# Interface swaps in a minibinder against bacterial ATP synthase subunit delta

The starting design was a 68-residue minibinder with four helices, modelled against the delta subunit of bacterial ATP synthase. All structures and binding outcomes described here are computational predictions, and none was measured.

Target sequence: MKAVVLARRYAKALFELAKEKKIVDQIAAELQAFEATLTESLEVRHFLFSPERSIAEKKDVLQKSLAKACSPLFSRFLVYLLEKRRQHIIVEIATEFRVLYDVHANRIRGLAVSAQKIRKAEMKHLKSSLSKQFNATVELENHVDESMLGGLILQVGGKIYDNSLRNHVTQLEKKLLAEA

Starting binder sequence: SDAEDLAIIKQAFREVYDSWDPEEESLDDFWRQLKAKLGPALWQRFLEFYRNPKNPELQNYMYYVLRQ

This is the structural model for those sequences.
Amino acid sequence: MKAVVLARRYAKALFELAKEKKIVDQIAAELQAFEATLTESLEVRHFLFSPERSIAEKKDVLQKSLAKACSPLFSRFLVYLLEKRRQHIIVEIATEFRVLYDVHANRIRGLAVSAQKIRKAEMKHLKSSLSKQFNATVELENHVDESMLGGLILQVGGKIYDNSLRNHVTQLEKKLLAEA
Amino acid sequence: SDAEDLAIIKQAFREVYDSWDPEEESLDDFWRQLKAKLGPALWQRFLEFYRNPKNPELQNYMYYVLRQ
Repeated sequence: MKAVVLARRYAKALFELAKEKKIVDQIAAELQAFEATLTESLEVRHFLFSPERSIAEKKDVLQKSLAKACSPLFSRFLVYLLEKRRQHIIVEIATEFRVLYDVHANRIRGLAVSAQKIRKAEMKHLKSSLSKQFNATVELENHVDESMLGGLILQVGGKIYDNSLRNHVTQLEKKLLAEA
Repeated sequence: SDAEDLAIIKQAFREVYDSWDPEEESLDDFWRQLKAKLGPALWQRFLEFYRNPKNPELQNYMYYVLRQ
């Protein structure tokens, strides 16, 4: 993506200010909510990206809309992005902020690829076992790949646990359950 | 036709995006370059397509491209 370096700089700056003010969780939630609004609302995108609306008009509407809904830090950050004409990278900023936030929260995100959807009870057990192994909070997303004959591929904490071979399935299960 | 104009506008948008450096250029620089590339007549057509809430094809295309 063209603006990844730029987005990382903005995300880092926002994250450091949020840490200084001890509101990292609040900023993370506000950024996630605004990202969702941009993705889901044509009207919001139409307004923010309009080549016809003046910067003054965009700032005024944004400040008024956010005044009671968001922290002063987040509101000022969005206004600043708008002033720099960088509102188009907000989704990338949110992505980069989440990386920093996960490290701060001692959270590791992982992917479980399986032939069928993993049941909720099995997913909970996997998360608990992996969390103990990594001494961190593990969040798993399940991706179903029906082209697999069977088994489970775990991508978590920079490691891949591939059970495409019979022995690897047995080893992975024993390792995860023994270390829980 | 609307289809022909929209296709030309999308191509111009993509070409401007491909040469645009968001590290050194603003979104206002982008619009200025697009307007220059389209010329006055097609720029007005672009604004007409952009304003049309019943056919968001252009807005969705732009949002997709700008995120690349």

The end of the binder's first helix and the following loop lay against the target's N-terminus, where binder Glu23 reached Leu6 and Arg9. Binder Ser26, Leu27 and Asp28 gathered around target Arg85, with Asp28 forming a salt bridge. Binder Trp31, Trp43, Phe46 and Tyr50 surrounded target Pro51, and binder Arg51 paired with target Glu52. The fourth helix rested on target Leu42, Arg45 and Phe49.

Each mutant was made from the best design so far, called the reference, and compared with it. All swaps were in the binder.

## E23D/E25Q

The E23D/E25Q mutant left predicted binding essentially unchanged. Both swaps lay in the loop after the first helix. The shorter Asp23 kept the hydrogen bond to the backbone of target Leu6 but lost the packing on that residue and the salt bridge to target Arg9. Position 25 had no persistent contact as either glutamate or glutamine. The salt bridge therefore seemed dispensable, and the starting design remained the reference.

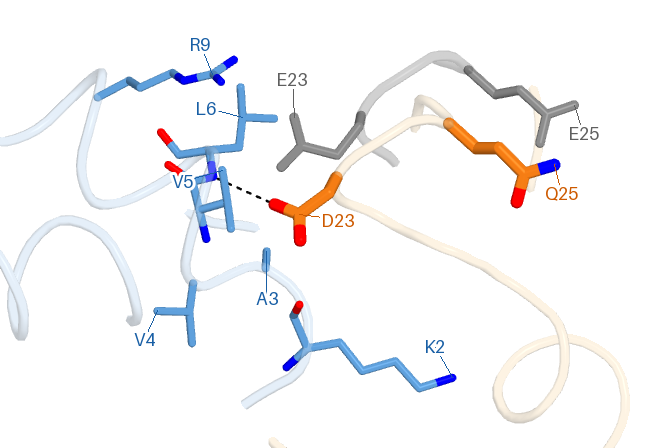
E23D/E25Q near target Lys2 to Leu6 and Arg9, with old side chains in gray, new ones in orange and target residues in blue. The close-ups each come from a single predicted structure, whose polar contacts are dashed; some don't hold up in repeat predictions, and the text doesn't count them.

## Y50W

Predicted binding was about the same with Y50W, in the third helix. Tyr50 had packed against target His46, Ser50 and Pro51 and hydrogen-bonded to the backbones of His46 and Ser50. Tryptophan gave up those bonds but kept the packing and extended it to target Phe49, while its own backbone still bonded to His46. The broader ring may have compensated for the missing hydroxyl. The swap was not kept.

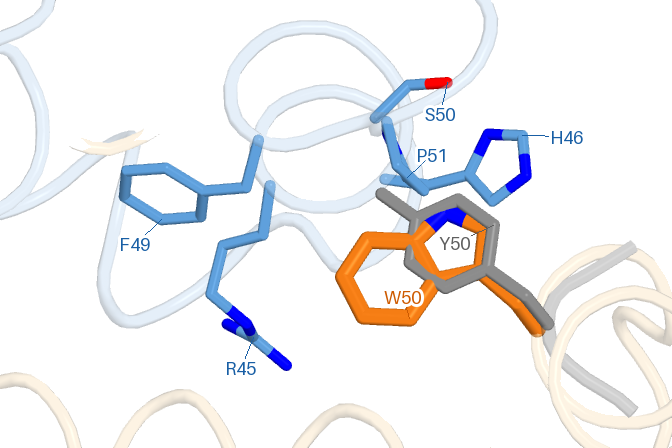
Y50W beside target Arg45, His46, Phe49, Ser50 and Pro51.

## P56G

P56G strengthened predicted binding. Pro56, in the fourth helix, had rested on target Leu42, which glycine only grazed. Elsewhere, binder Glu23 gained packing on target Ala3 and a hydrogen bond to the Val4 backbone, and binder Leu27 reached target Phe49, although binder Asp18 lost its backbone bond to target Lys2. The local contacts did not explain the gain, but removing a rigid proline may have let the binder settle differently. This mutant became the reference.

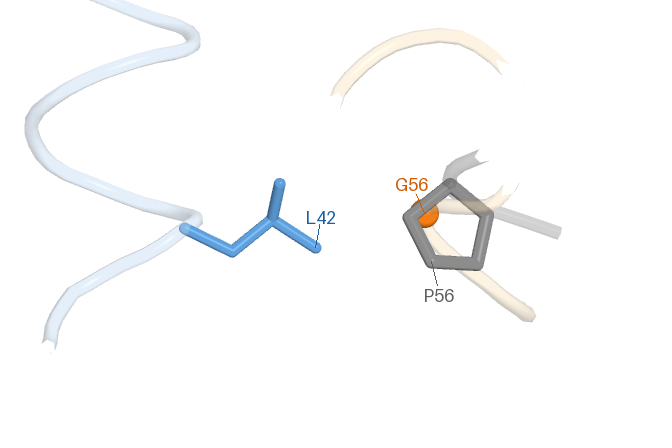
P56G next to target Leu42.

## E25R/S26L

With the loop swaps E25R/S26L, predicted binding was weaker. Glu25 had only brushed target Arg86, whereas Arg25 lay against target Lys2 and Leu6 and bonded through its backbone to His88. Leu26 packed on target Arg85 as serine had. Nearby, binder Glu24 gained a salt bridge to target Arg86, but binder Pro22 and Glu23 lost contact with target Ala3, and Glu23 lost its bond to Val4. The new contacts apparently did not make up for a looser hold on the N-terminus. Neither swap was retained.

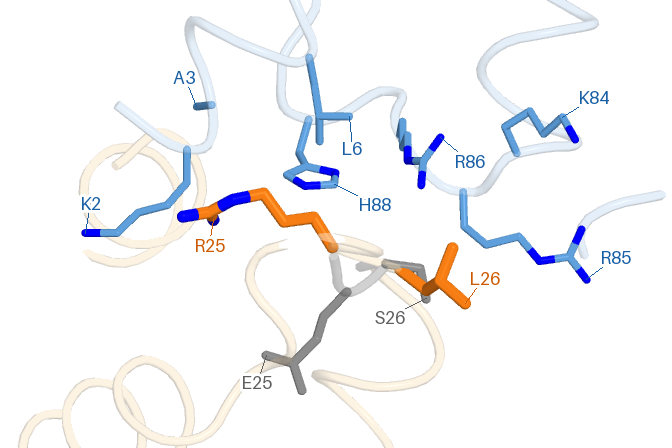
E25R/S26L among target Lys2, Ala3, Leu6, Lys84, Arg85, Arg86 and His88.

## Y63W

The Y63W mutant had stronger predicted binding. In the reference, Tyr63 of the fourth helix lay on target Thr39, Arg45 and Phe49. Tryptophan preserved these contacts and also reached target Leu38 and Val91, suggesting that its larger ring filled this mostly hydrophobic site more completely. The reference now carried P56G/Y63W.

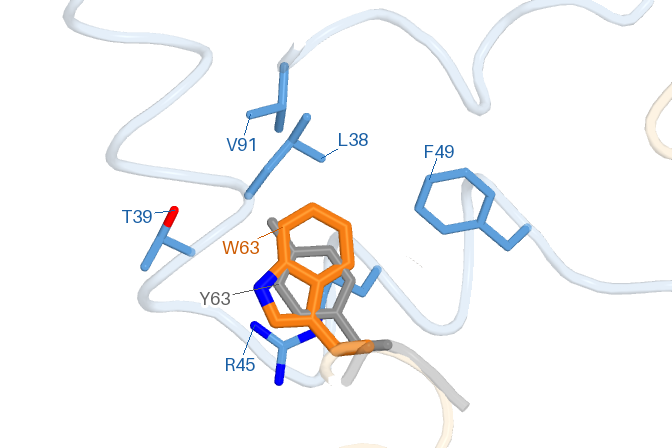
Y63W against target Leu38, Thr39, Arg45, Phe49 and Val91.

## F46E/N60H

F46E/N60H made predicted binding much weaker. Binder Phe46, in the third helix, had made only marginal contact with target Pro51, and glutamate made no lasting contact at all. In the fourth helix, His60 hydrogen-bonded to target Arg45 just as asparagine had. These small differences did not account for so large a loss. A charge at position 46 may have disturbed the binder's own packing, but the two swaps could not be separated here, and both were discarded.

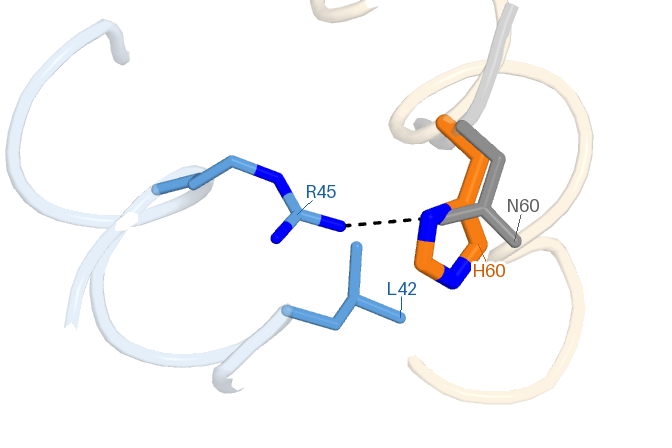
The N60H swap near target Leu42 and Arg45.

## F46H

On its own, F46H weakened predicted binding. Histidine, like phenylalanine, scarcely reached target Pro51, so direct contacts again offered no explanation. Both polar replacements at binder position 46 had accompanied a loss, consistent with a hydrophobic ring there supporting the residues that face the target. Phe46 was retained.

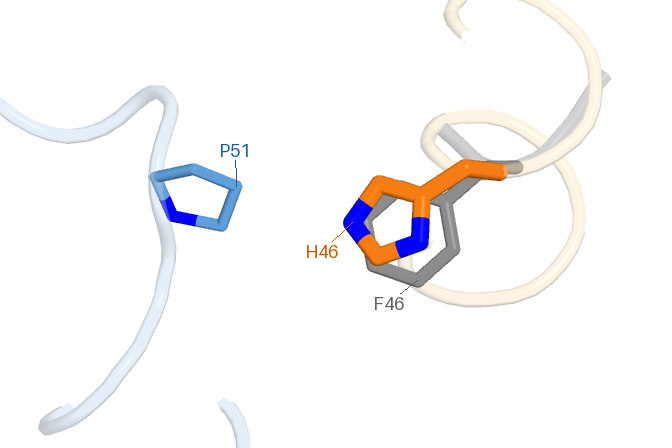
F46H near target Pro51.

## W31L

Predicted binding was far weaker for W31L. In the reference, Trp31 of the second helix packed on target Pro51 and donated a hydrogen bond to the backbone of target Phe49. Leucine has neither the broad ring nor a side-chain donor, and the mutant could not be placed reliably on the target. Its contacts were thus unknown, but the result suggested that Trp31 helped to hold the binder's fold or its position. The reference was unchanged.

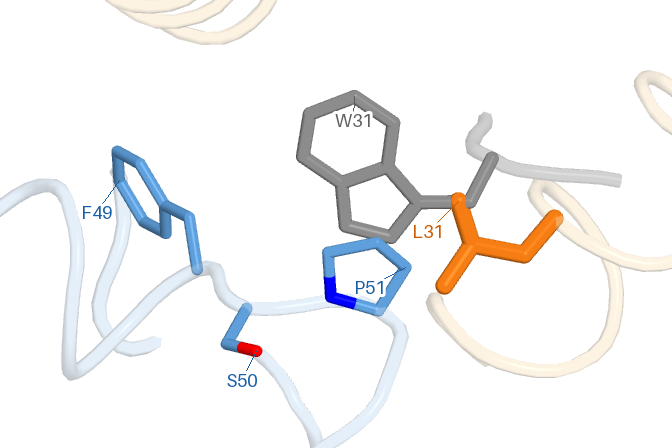
W31L with target Phe49, Ser50 and Pro51.

## S26L

S26L alone gave weaker predicted binding. Leucine still packed on target Arg85, but binder Leu27 lost its backbone-to-backbone hydrogen bond with that residue. Binder Glu23 also lost its packing on target Val5 and its bond to the Leu6 backbone, while binder Arg67 gained contact with target Glu92. A bulky hydrophobic side chain probably shifted the loop, which could also have contributed to the E25R/S26L result. Ser26 stayed.

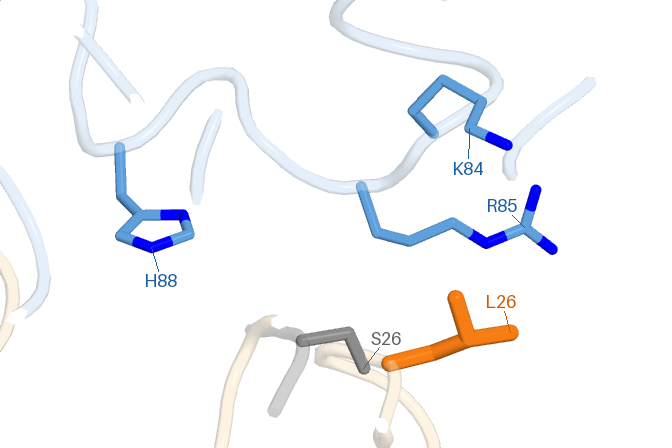
S26L beside target Lys84, Arg85 and His88.

## Y50M

Y50M also weakened predicted binding. Methionine kept the packing on target His46 and the bond from the binder's backbone to it, but lost target Ser50 and Pro51 along with the hydroxyl's hydrogen bonds. Binder Gln59 came away from His46 too. Since tryptophan had been tolerated without a hydroxyl, the missing ring surface was the likelier cause. The swap was dropped.

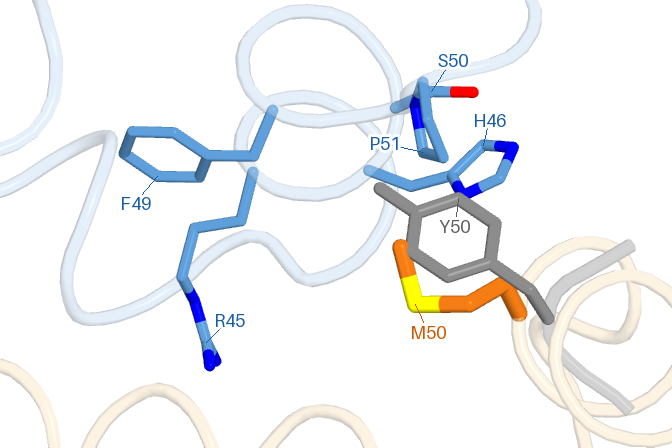
Y50M with target Arg45, His46, Phe49, Ser50 and Pro51.

## P53I/Q59I

The pair P53I/Q59I produced stronger predicted binding. Pro53, in the loop before the fourth helix, had no consistent target contact, whereas Ile53 packed against target Leu42, Glu43 and His46. Ile59 covered Leu42 and His46 as glutamine had, but with a wholly nonpolar side chain. Together they plausibly buried this face of the target helix better, although neither was tested alone. The gain came despite the loss of the bond from binder Trp31 to target Phe49, suggesting that the ring of Trp31 mattered more than that bond. Both swaps joined the reference.

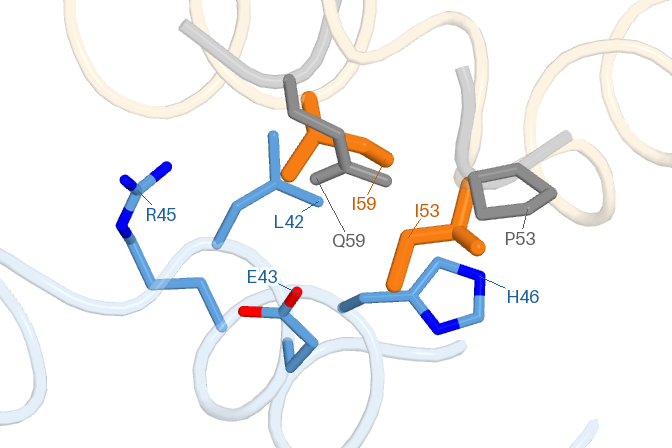
P53I/Q59I against target Leu42, Glu43, Arg45 and His46.

## E23F/Y50Q

Combining E23F/Y50Q left predicted binding much weaker. Glu23 had been hydrogen-bonded to the backbone of target Val4, Val5 and Leu6. Phenylalanine packed on Lys2, Val5 and Leu6 but could not accept those bonds. Gln50 bonded to target His46 and Glu52 while surrendering the tyrosine's packing. The backbone bond between binder Leu27 and target Arg85 also disappeared. Either swap could have driven the loss, and neither was kept.

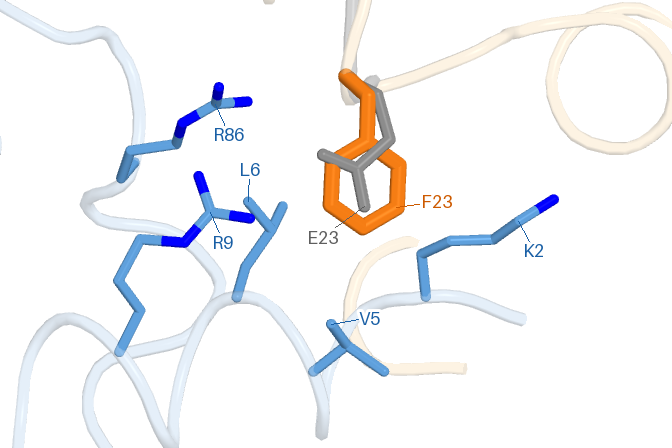
E23F, with the old binder laid onto the new pose, near target Lys2, Val5, Leu6, Arg9 and Arg86.

## S26D

S26D made little difference to predicted binding. Aspartate packed on target Arg85 as serine had, without forming a salt bridge, and binder Glu25 lost a backbone bond to target Arg86. Set beside S26L, this suggested that the loop accommodated small polar residues better than a bulky hydrophobic one. The reference kept Ser26.

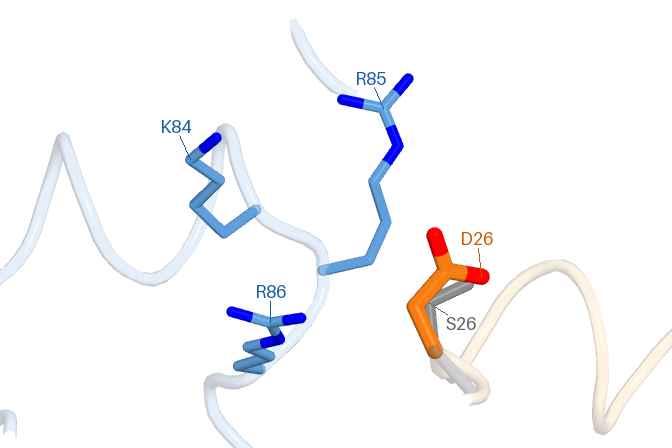
S26D beside target Lys84, Arg85 and Arg86.

## E23R/Y50R

Predicted binding became far weaker with E23R/Y50R. Arg23 abandoned the target's N-terminal segment and only skimmed Arg86. Its positive charge was probably ill suited to backbone NH groups flanked by target Lys2 and Arg9. Arg50 still packed on target Ser50 and Pro51 and bonded to His46, but no longer packed against that histidine. Binder Leu27 again lost its backbone bond to target Arg85. The share of each swap was unresolved, and the mutant was set aside.

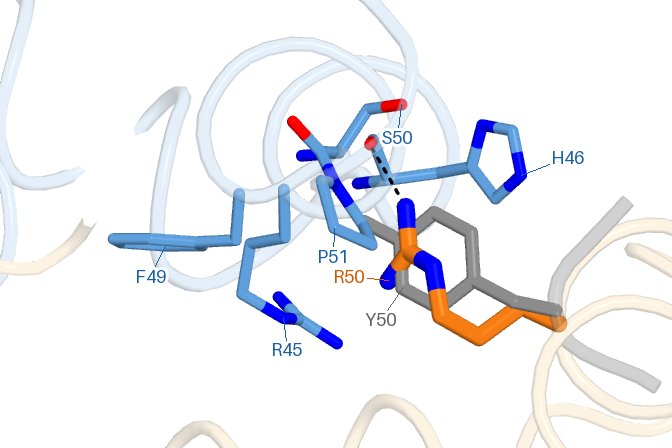
The Y50R swap with target Arg45, His46, Phe49, Ser50 and Pro51.

## Y50D

The single swap Y50D was enough to make predicted binding much weaker. Aspartate hydrogen-bonded to target His46 and Ser50 but kept none of the tyrosine's packing. Across the interface, binder Glu23 lost its contact with target Ala3 and its bonds to Val4 and Val5. Polar bonds seemed unable to substitute for a ring at position 50, and the reference stood.

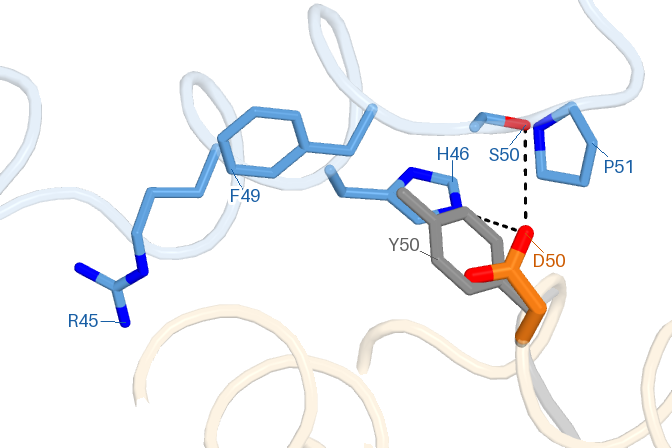
Y50D near target Arg45, His46, Phe49, Ser50 and Pro51.

## Y50H

For Y50H, predicted binding was comparable to that of the reference. Histidine lost the hydroxyl's bonds to the target backbone but preserved the packing on target His46, Ser50 and Pro51, and binder Leu66 gained contact with target Phe49. As with tryptophan, a flat aromatic ring appeared sufficient. The swap was not adopted.

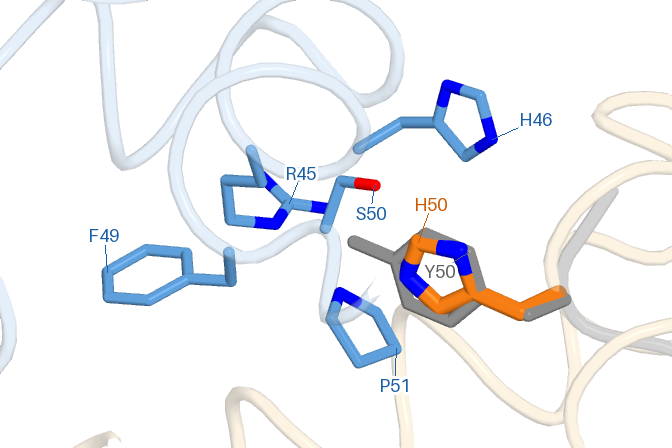
Y50H against target Arg45, His46, Phe49, Ser50 and Pro51.

## The final design and the target's preferences

The best design carried P53I/P56G/Q59I/Y63W. Its predicted binding was much stronger than that of the starting design, and its interface was modelled with confidence.

Final binder sequence: SDAEDLAIIKQAFREVYDSWDPEEESLDDFWRQLKAKLGPALWQRFLEFYRNIKNGELINYMWYVLRQ

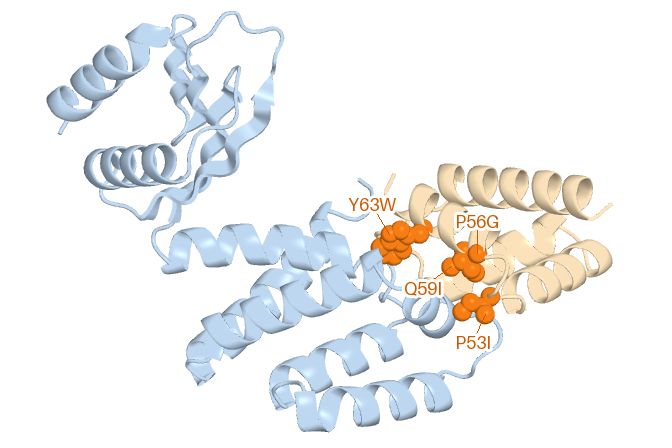
The whole final complex, with the target in pale blue, the binder in pale orange and side chains that differ from the start as orange spheres.

The predictions favored broad, largely nonpolar coverage of the target surface from Leu38 to Pro51. Binder position 63 did better with tryptophan than tyrosine, spanning target Leu38, Phe49 and Val91. Isoleucines at 53 and 59 were favored as a pair over target Leu42 and His46, and glycine was preferred to proline at 56. Around target Pro51, the models favored tryptophan at binder position 31, phenylalanine at 46 and an aromatic ring at 50, where tyrosine, tryptophan and histidine performed alike.

On the polar side, the predictions favored an acidic residue at binder position 23 facing the target's N-terminal backbone, although every swap there came paired with another. Position 26 suited a small polar residue beside target Arg85. Salt bridges from binder Asp28, Arg51 and Arg67 to target Arg85, Glu52 and Glu92 were present in the final model but were not tested by swaps. The changes to avoid, according to the predictions, were shrinking Trp31, making position 46 polar, removing the ring at 50, placing a bulky hydrophobic residue at 26 and, less certainly, putting an aromatic or positive side chain at 23.